# Designing a minibinder against a Wzt C-terminal domain

The target is a Wzt C-terminal domain-containing protein from the PVC group.

Target sequence: MKIEVFALCDAATDNHGKLNILGTFDQIYSAKVPVVHPACAIAMRLRFDKMEEGVHKVNLQLVNPDGIPVFQPMEGEVHPRMGADVGSVAVNLILNFQHVKFDEYADYQINLAIDDVALAALPLRVRQMPSPRPA

Starting binder: MSGLYGFSMNENIQKAVLRIRIDEEEAENIEEMVRESLKRNGISEEDIEELDVEIEPEEDGYLRIKITVKRR

Co-folded model of the target and the binder:
Amino acid sequence: MKIEVFALCDAATDNHGKLNILGTFDQIYSAKVPVVHPACAIAMRLRFDKMEEGVHKVNLQLVNPDGIPVFQPMEGEVHPRMGADVGSVAVNLILNFQHVKFDEYADYQINLAIDDVALAALPLRVRQMPSPRPA
Amino acid sequence: MSGLYGFSMNENIQKAVLRIRIDEEEAENIEEMVRESLKRNGISEEDIEELDVEIEPEEDGYLRIKITVKRR
Repeated sequence: MKIEVFALCDAATDNHGKLNILGTFDQIYSAKVPVVHPACAIAMRLRFDKMEEGVHKVNLQLVNPDGIPVFQPMEGEVHPRMGADVGSVAVNLILNFQHVKFDEYADYQINLAIDDVALAALPLRVRQMPSPRPA
Repeated sequence: MSGLYGFSMNENIQKAVLRIRIDEEEAENIEEMVRESLKRNGISEEDIEELDVEIEPEEDGYLRIKITVKRR
């Protein structure tokens, strides 16, 4: 199994297997905390080879620096549709999130595990807006 | 609703199960949300063999949600 796409973005769509990703980002700027981010998406493209037929576990978490989840972790399973004539198949999975609350300026992390193996992480930094400097 | 409010998957997923825990007050219309999300991604109701939403109460006003989607 290979991770071909793993991105935090403003929006994503799947058009019959074509994954569209709009506005990937890794920072949120805010004048104050707590800050509520109105909407975002996590887009994934996972490639399973023919020998990997069966059900696969997918776990996604957004954690603060103490490892505490910002929202309830997503735990899931996917069963790829293996065609008889293909050596591998790619699955697209898009998760839509809204009203994500960040209580502090900090370095957060989005963790992806497949079949109980931690395989990838994305940074997400919540930072205070730069202040204007006196002239 | 704070947190996961929709998802999409391509035709190469035969079956998916999603397990989430949400605030009880935010649990309205989850089955409708799932159906609309699948429809937006070109997965019509004719292509769905099974759509099941299981809801179990947990302490502190949370619900444990299991969403099963199986394609024909």

Every complex described here is a computed model, and every outcome is a prediction rather than a measurement.

## The binder's loop and second strand

The first mutant, Ile13Trp + Arg19Leu, ranks about level with the starting design, which remains the current lead. In the binder's loop, Ile13 rests against target Val78 and Val91, whereas the larger tryptophan only grazes the target from Val78 to Arg81. On the second strand, Leu19 keeps the backbone hydrogen bond and packing with target Glu75 but cannot replace arginine's salt bridge to Glu77. Meanwhile, binder Met9 gains packing with target Leu93, and binder Gln14 gains hydrogen bonds to target His79 and Pro80. Gains and losses may simply cancel.

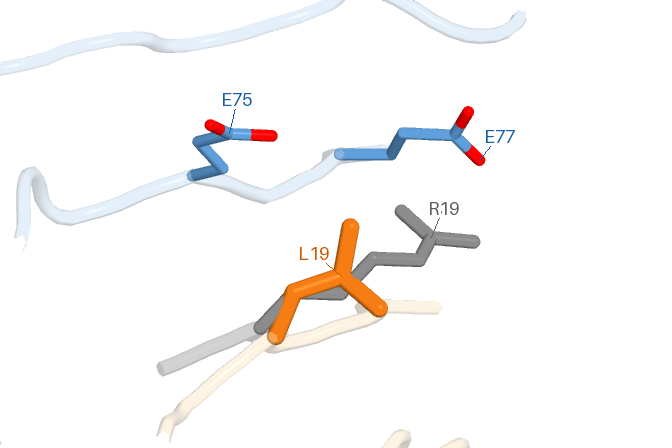
Arg19Leu beside target Glu75 and Glu77, with the old side chain in gray, the new one in orange and target residues in blue. Throughout, dashed lines are the polar contacts of just the one model drawn; the text goes by what most predictions agree on, which may be fewer bonds.

Gln14Met underperforms in silico by a wide margin. Gln14 pairs its backbone with target His79 and lies against target Arg81, but with methionine the binder cannot be placed reliably. Methionine is similar in length yet lacks the amide, which suggests that these polar neighbors favor a side chain able to form hydrogen bonds.

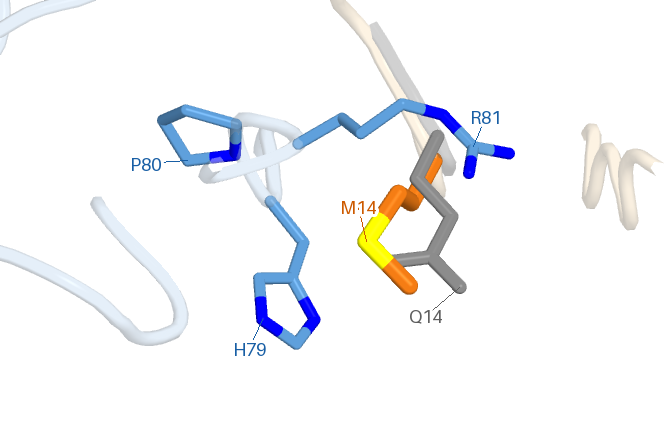
Gln14Met with target His79, Pro80 and Arg81.

Asn12Glu is expected to be a much weaker binder. Asn12 links two segments of the target, bonding to the backbones of Arg81 and Ala90 while touching Val89. The mutant has no dependable binding geometry, so we can only infer that a longer, charged side chain fits poorly here, even with an arginine nearby.

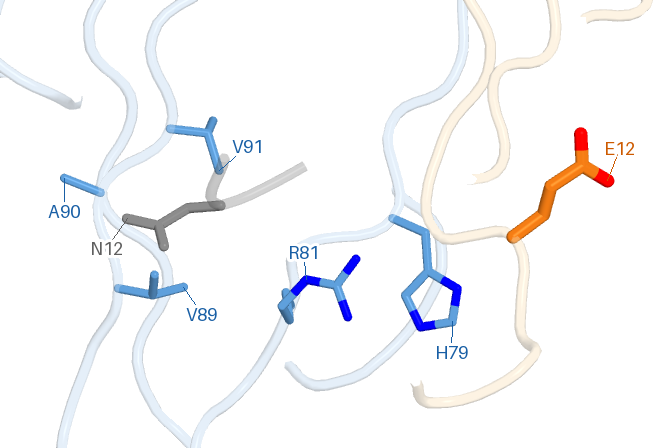
Asn12Glu laid onto the earlier design's pose, near target Arg81, Val89 and Ala90.

At the same position, Asn12Gly ranks far lower than the current lead, and its placement is also uncertain. Glycine has no side chain to offer target Val89 or Ala90, and it makes a loop more flexible. Either effect could be costly in this version of the binder.

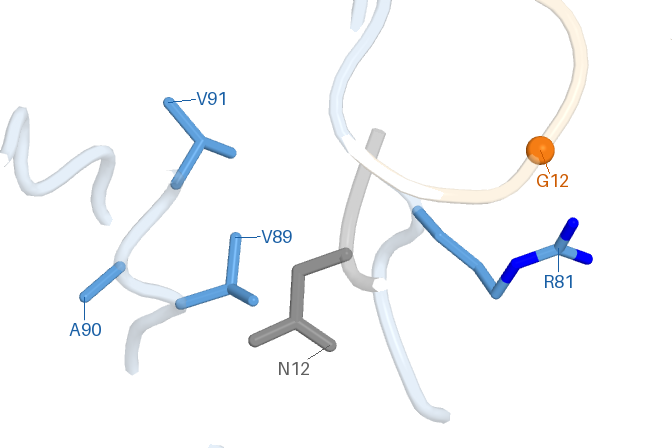
Asn12Gly laid onto the earlier design's pose, with target Arg81, Val89, Ala90 and Val91.

## The two strands and the scaffold behind them

Ser8Ala + Ile13Val is a better predicted binder and becomes the current lead. On the first strand, Ala8 keeps serine's backbone hydrogen bond and packing with target Ile94. In the loop, the shorter Val13 still meets target Val91 but no longer Val78. No contact is added, so the reason for the gain is unclear. Alanine may suit the nonpolar Ile94 better than serine does, but neither mutation can be credited separately.

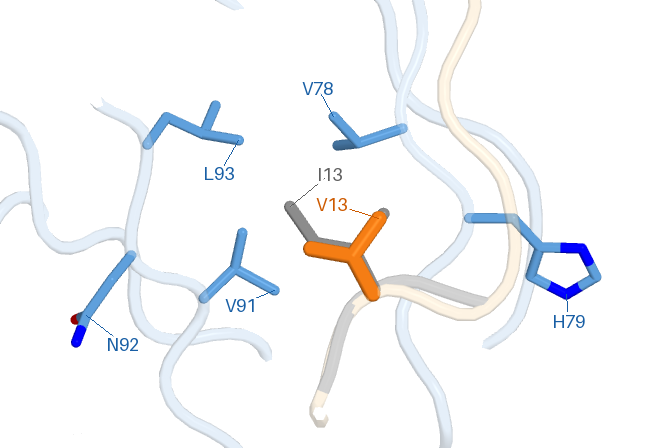
Ile13Val among target Val78, Val91 and Leu93.

Phe7Val is computed to be strongly unfavorable. Phe7, also on the first strand, only brushes target Ile94, Leu95 and Asn96, yet valine leaves no trustworthy model of the complex. Such light contacts hardly explain the loss. The large ring may fill space that keeps the binder's strand in position.

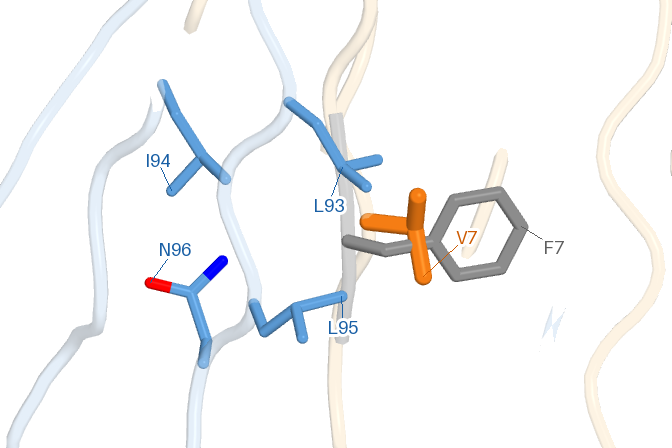
Phe7Val alongside target Leu93, Ile94, Leu95 and Asn96.

Ile30Val leaves the ranking essentially unchanged and is not kept. The position lies in the binder's helix, where neither residue makes lasting contact with the target. The scaffold apparently tolerates a side chain one carbon smaller here.

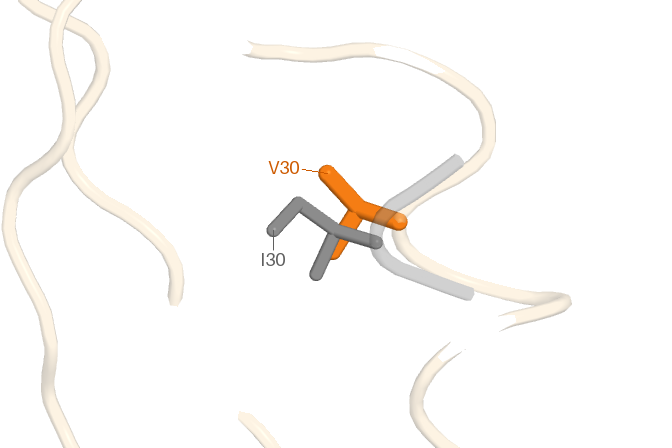
Ile30Val, with no target residue close enough to be drawn.

Ile20Ala is a poorer predicted binder. On the second strand, Ile20 makes only glancing contact with target Met74, and alanine loses it. Other interactions disappear too: the salt bridge from binder Arg19 to target Glu77, and the hydrogen bonds from binder Glu11 and Arg21 to target His16 and Gln72, respectively. Such scattered losses suggest that isoleucine's hydrophobic bulk helps hold the binding surface in shape.

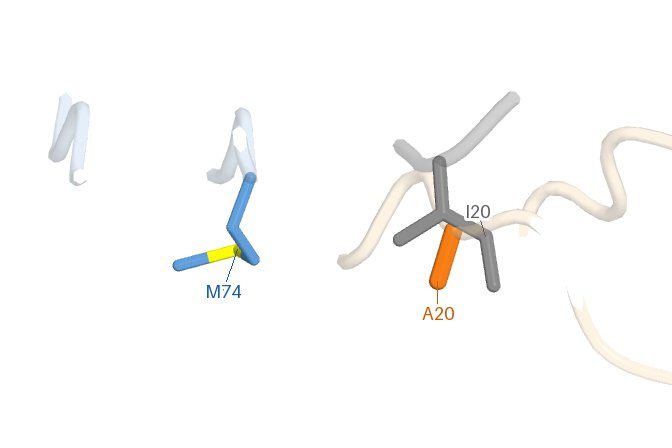
Ile20Ala near target Met74.

Asp23Pro outperforms the current lead in silico and is carried forward with Ala8 and Val13. Position 23 lies farther along the second strand, and neither residue steadily touches the target, so contacts do not explain the gain. Proline restricts the backbone and removes a negative charge, either of which might help indirectly.

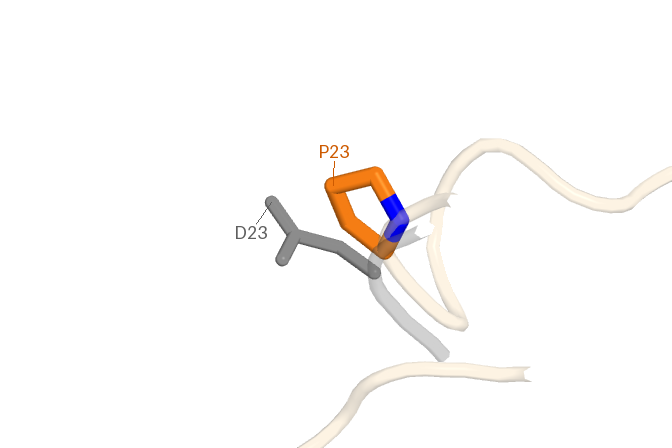
Asp23Pro, with no target residue within drawing distance.

## The first strand beside target Asn96

Gly6Thr makes little difference to predicted binding, and glycine stays. The backbone hydrogen bond to target Asn96 survives. Binder Leu4 gains packing with target Met74, and binder Asn41 bonds to the backbone of target Asp14. In exchange, binder Met1 loses its bond to target Gln98, while binder Ser2 and Arg19 lose packing with target His99 and Glu75. The interface seems to rearrange without net benefit.

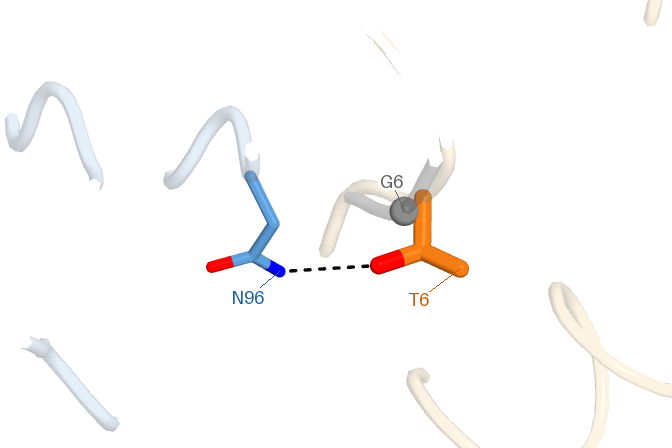
Gly6Thr opposite target Asn96.

Tyr5Glu + Phe7Trp ranks far lower. Tyr5 pairs its backbone with target Asn96 and lies across Asn96, Phe97 and Gln98. Glu5 still touches Asn96 and makes a hydrogen bond to Gln98, but binder positions 5 and 6 both lose their backbone bonds to Asn96. Binder Met1 and Ser2 also lose contacts, and Trp7, like phenylalanine, only skims the target. A new bond from binder Asn41 to target Asn96 apparently cannot offset this fraying of the strand pairing. Either mutation, or both, could be responsible.

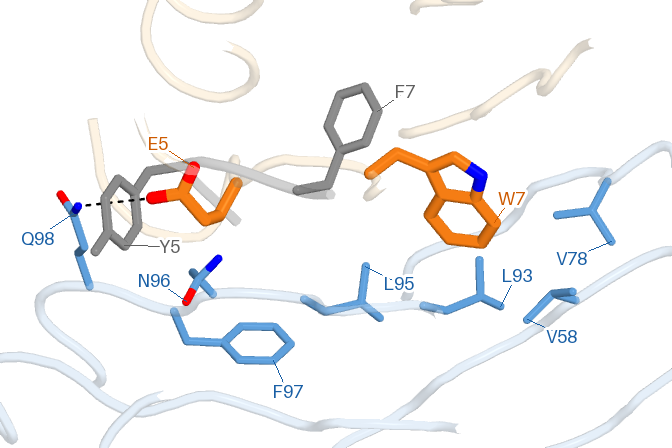
Tyr5Glu + Phe7Trp with target residues including Leu93, Leu95, Asn96, Phe97 and Gln98.

## Around target Val78 and Leu93

Ala16Ile is expected to be a stronger binder, and the mutation joins the current lead. On the second strand, Ala16 lightly contacts target Glu77 and Val78, while Ile16 lightly contacts Glu77 and Leu93. Binder Val13 now also settles against target Val78. Isoleucine is hydrophobic and favors strand geometry, so it may both steady the strand and improve nearby nonpolar packing.

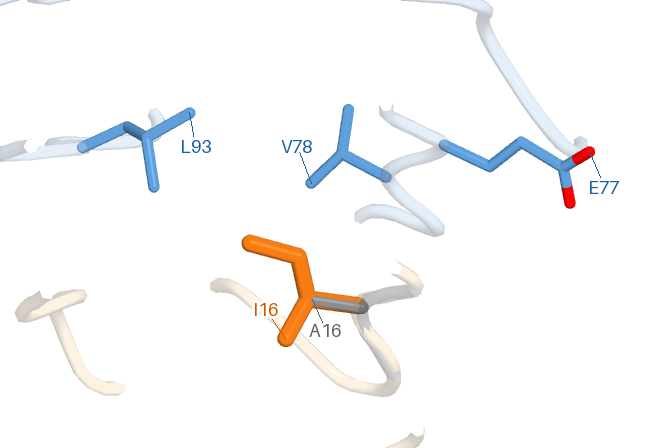
Ala16Ile with target Glu77, Val78 and Leu93.

Asn12Gly, now made in this lead, ranks about the same and is not adopted. Glycine keeps the backbone bond to target Arg81 while giving up the contacts with Val89 and Ala90. The same mutation is very costly in the starting design, so the mutations accepted since then may make the complex less dependent on Asn12. A mutation's effect depends on the sequence around it.

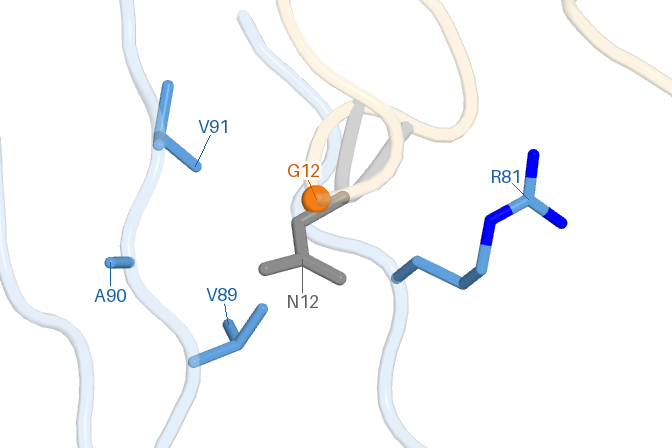
Asn12Gly beside target Arg81, Val89, Ala90 and Val91.

With Ile16Tyr, the design is a far poorer predicted binder. Isoleucine sits just within reach of target Glu77 and Leu93, whereas the tyrosine mutant finds no convincing placement. The site seems to welcome more bulk than alanine offers, but probably cannot house a large, rigid ring with a polar tip.

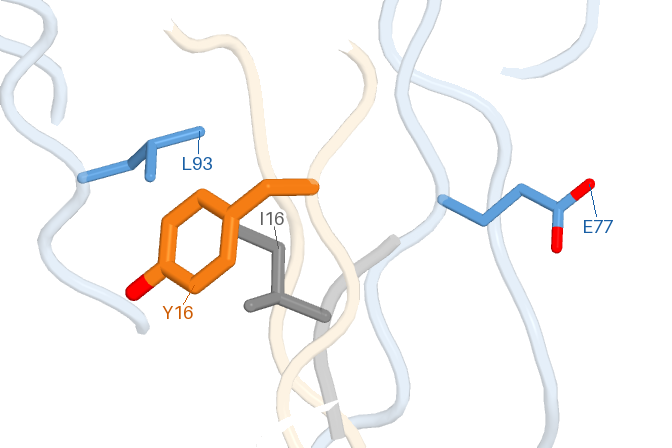
Ile16Tyr laid onto the earlier design's pose, near target Glu77 and Leu93.

## Polar neighbors of the strands and C-terminus

Gly6Leu underperforms in silico. Leucine keeps the backbone bond to target Asn96 and adds packing against it, but binder Arg19 loses its packing with target Glu75. That loss also occurs with the tolerated threonine, so it is unlikely to be the whole cause. A larger, wholly nonpolar side chain may be a poor match for this spot beside an amide.

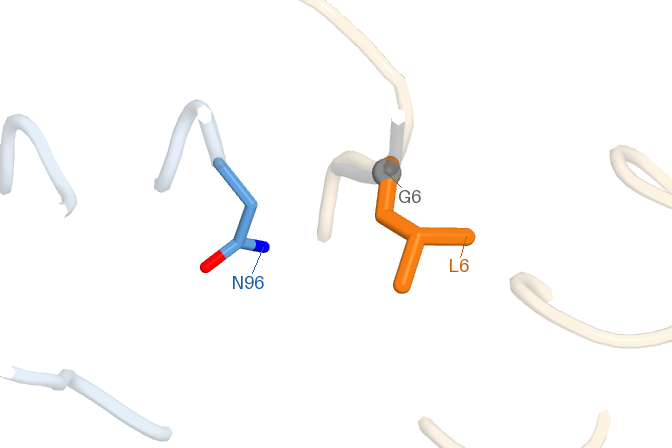
Gly6Leu next to target Asn96.

Gln14Met + Ile16Ala is computed to be highly unfavorable. In the current lead, Gln14 pairs with the backbone of target His79, rests against His79 and Arg81, and hydrogen bonds to Arg81, while Ile16 reaches toward target Leu93. The mutant, which cannot be positioned with confidence, lacks both the amide and the branched side chain. The result agrees with the single mutations, which favor glutamine at 14 and isoleucine at 16.

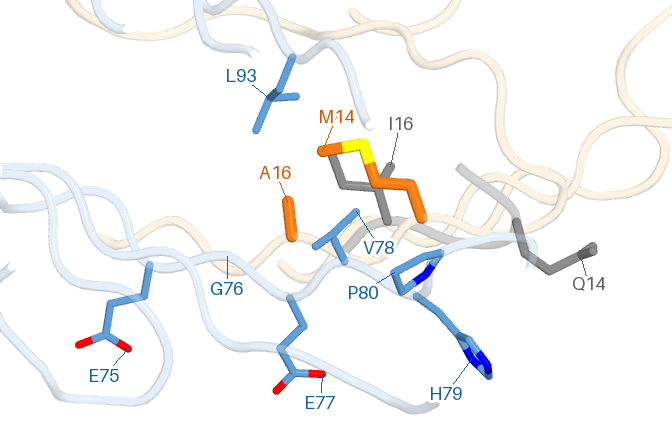
Gln14Met + Ile16Ala laid onto the earlier design's pose, with target Glu75 through Pro80 and Leu93.

Arg72Met ranks on a par with the current lead, which is retained. The binder's C-terminal Arg72 makes a hydrogen bond through its backbone to target Arg81, and methionine leaves only a faint contact. That bond may contribute little, or its loss may be balanced by removing a positive charge near the target's arginine.

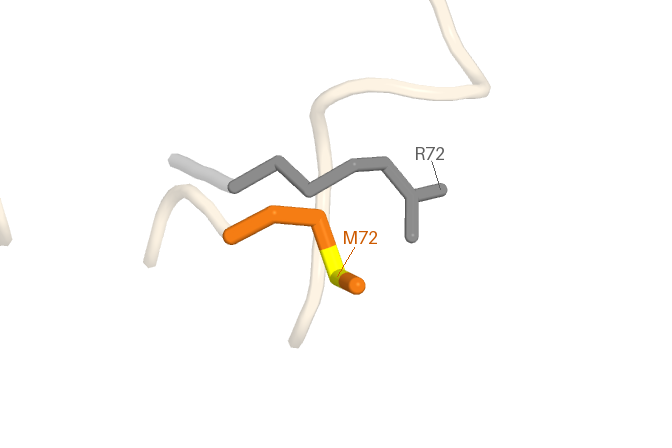
Arg72Met, with no target residue near enough to be shown.

Arg19Ile is expected to bind much more weakly. Arg19 pairs with and leans against target Glu75 and forms a salt bridge to Glu77, whereas the isoleucine mutant yields no reliable complex. Lost charge is a tempting explanation, but leucine also removes the bridge and is tolerated alongside Ile13Trp in the starting design. Isoleucine's branching next to the backbone, or the different sequence background, may therefore matter too.

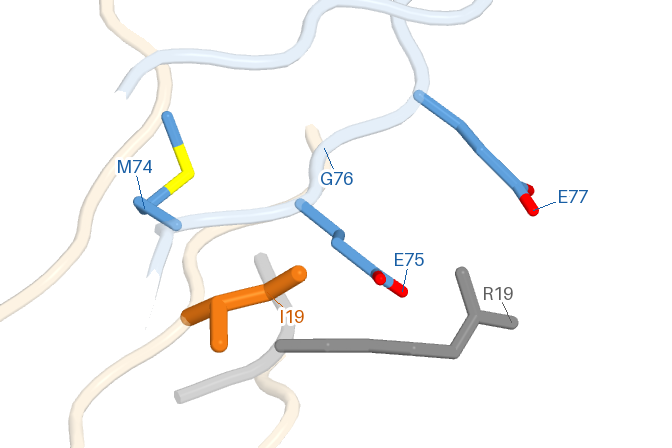
Arg19Ile laid onto the earlier design's pose, beside target Met74, Glu75, Gly76 and Glu77.

## The whole interface

The best design overall carries Ser8Ala + Ile13Val + Ala16Ile + Asp23Pro. It ranks far higher than the starting binder, and its interface is predicted with confidence.

Final binder: MSGLYGFAMNENVQKIVLRIRIPEEEAENIEEMVRESLKRNGISEEDIEELDVEIEPEEDGYLRIKITVKRR

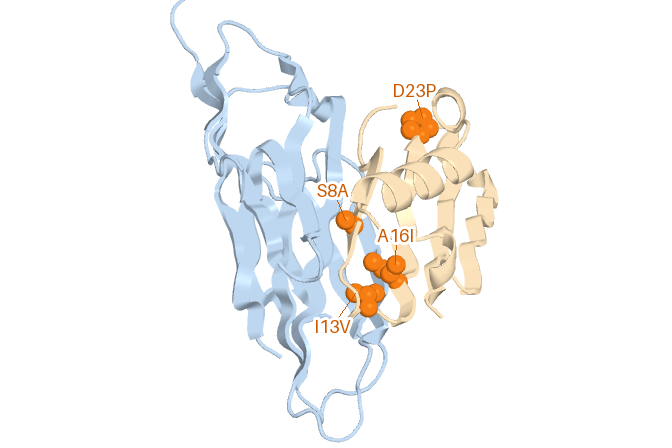
The final complex, with the target in pale blue, the binder in pale orange and side chains that differ from the start as orange spheres.

The predictions favor a binder that pairs backbone to backbone with two target strands. Binder positions 3, 5, 6, 8 and 10 follow the target from Gln98 to Asn92, while positions 12, 14, 15, 17 and 19 follow it from Arg81 to Glu75. Nonpolar side chains complete the fit: binder Leu4 meets target Leu95 and Phe97, Ala8 meets Ile94, Val13 meets Val78 and Val91, and Leu18 meets Met74.

Polar side chains are favored where they have partners, most clearly binder Gln14 beside target His79 and Arg81. Binder Asn10 and Asn12 bond to the target backbone, although the Asn12 side chain becomes dispensable in the improved design, and binder Arg19 suits the acidic Glu75 and Glu77. Binder residues with little or no target contact also count, with the models preferring phenylalanine at 7, isoleucine at 16 and 20, and proline at 23.

The predictions argue against shrinking binder positions 7 and 20, and against leucine at 6, glutamate at 12, methionine at 14, tyrosine at 16 or isoleucine at 19. They also disfavor Tyr5Glu + Phe7Trp, which gives up the backbone pairing with target Asn96.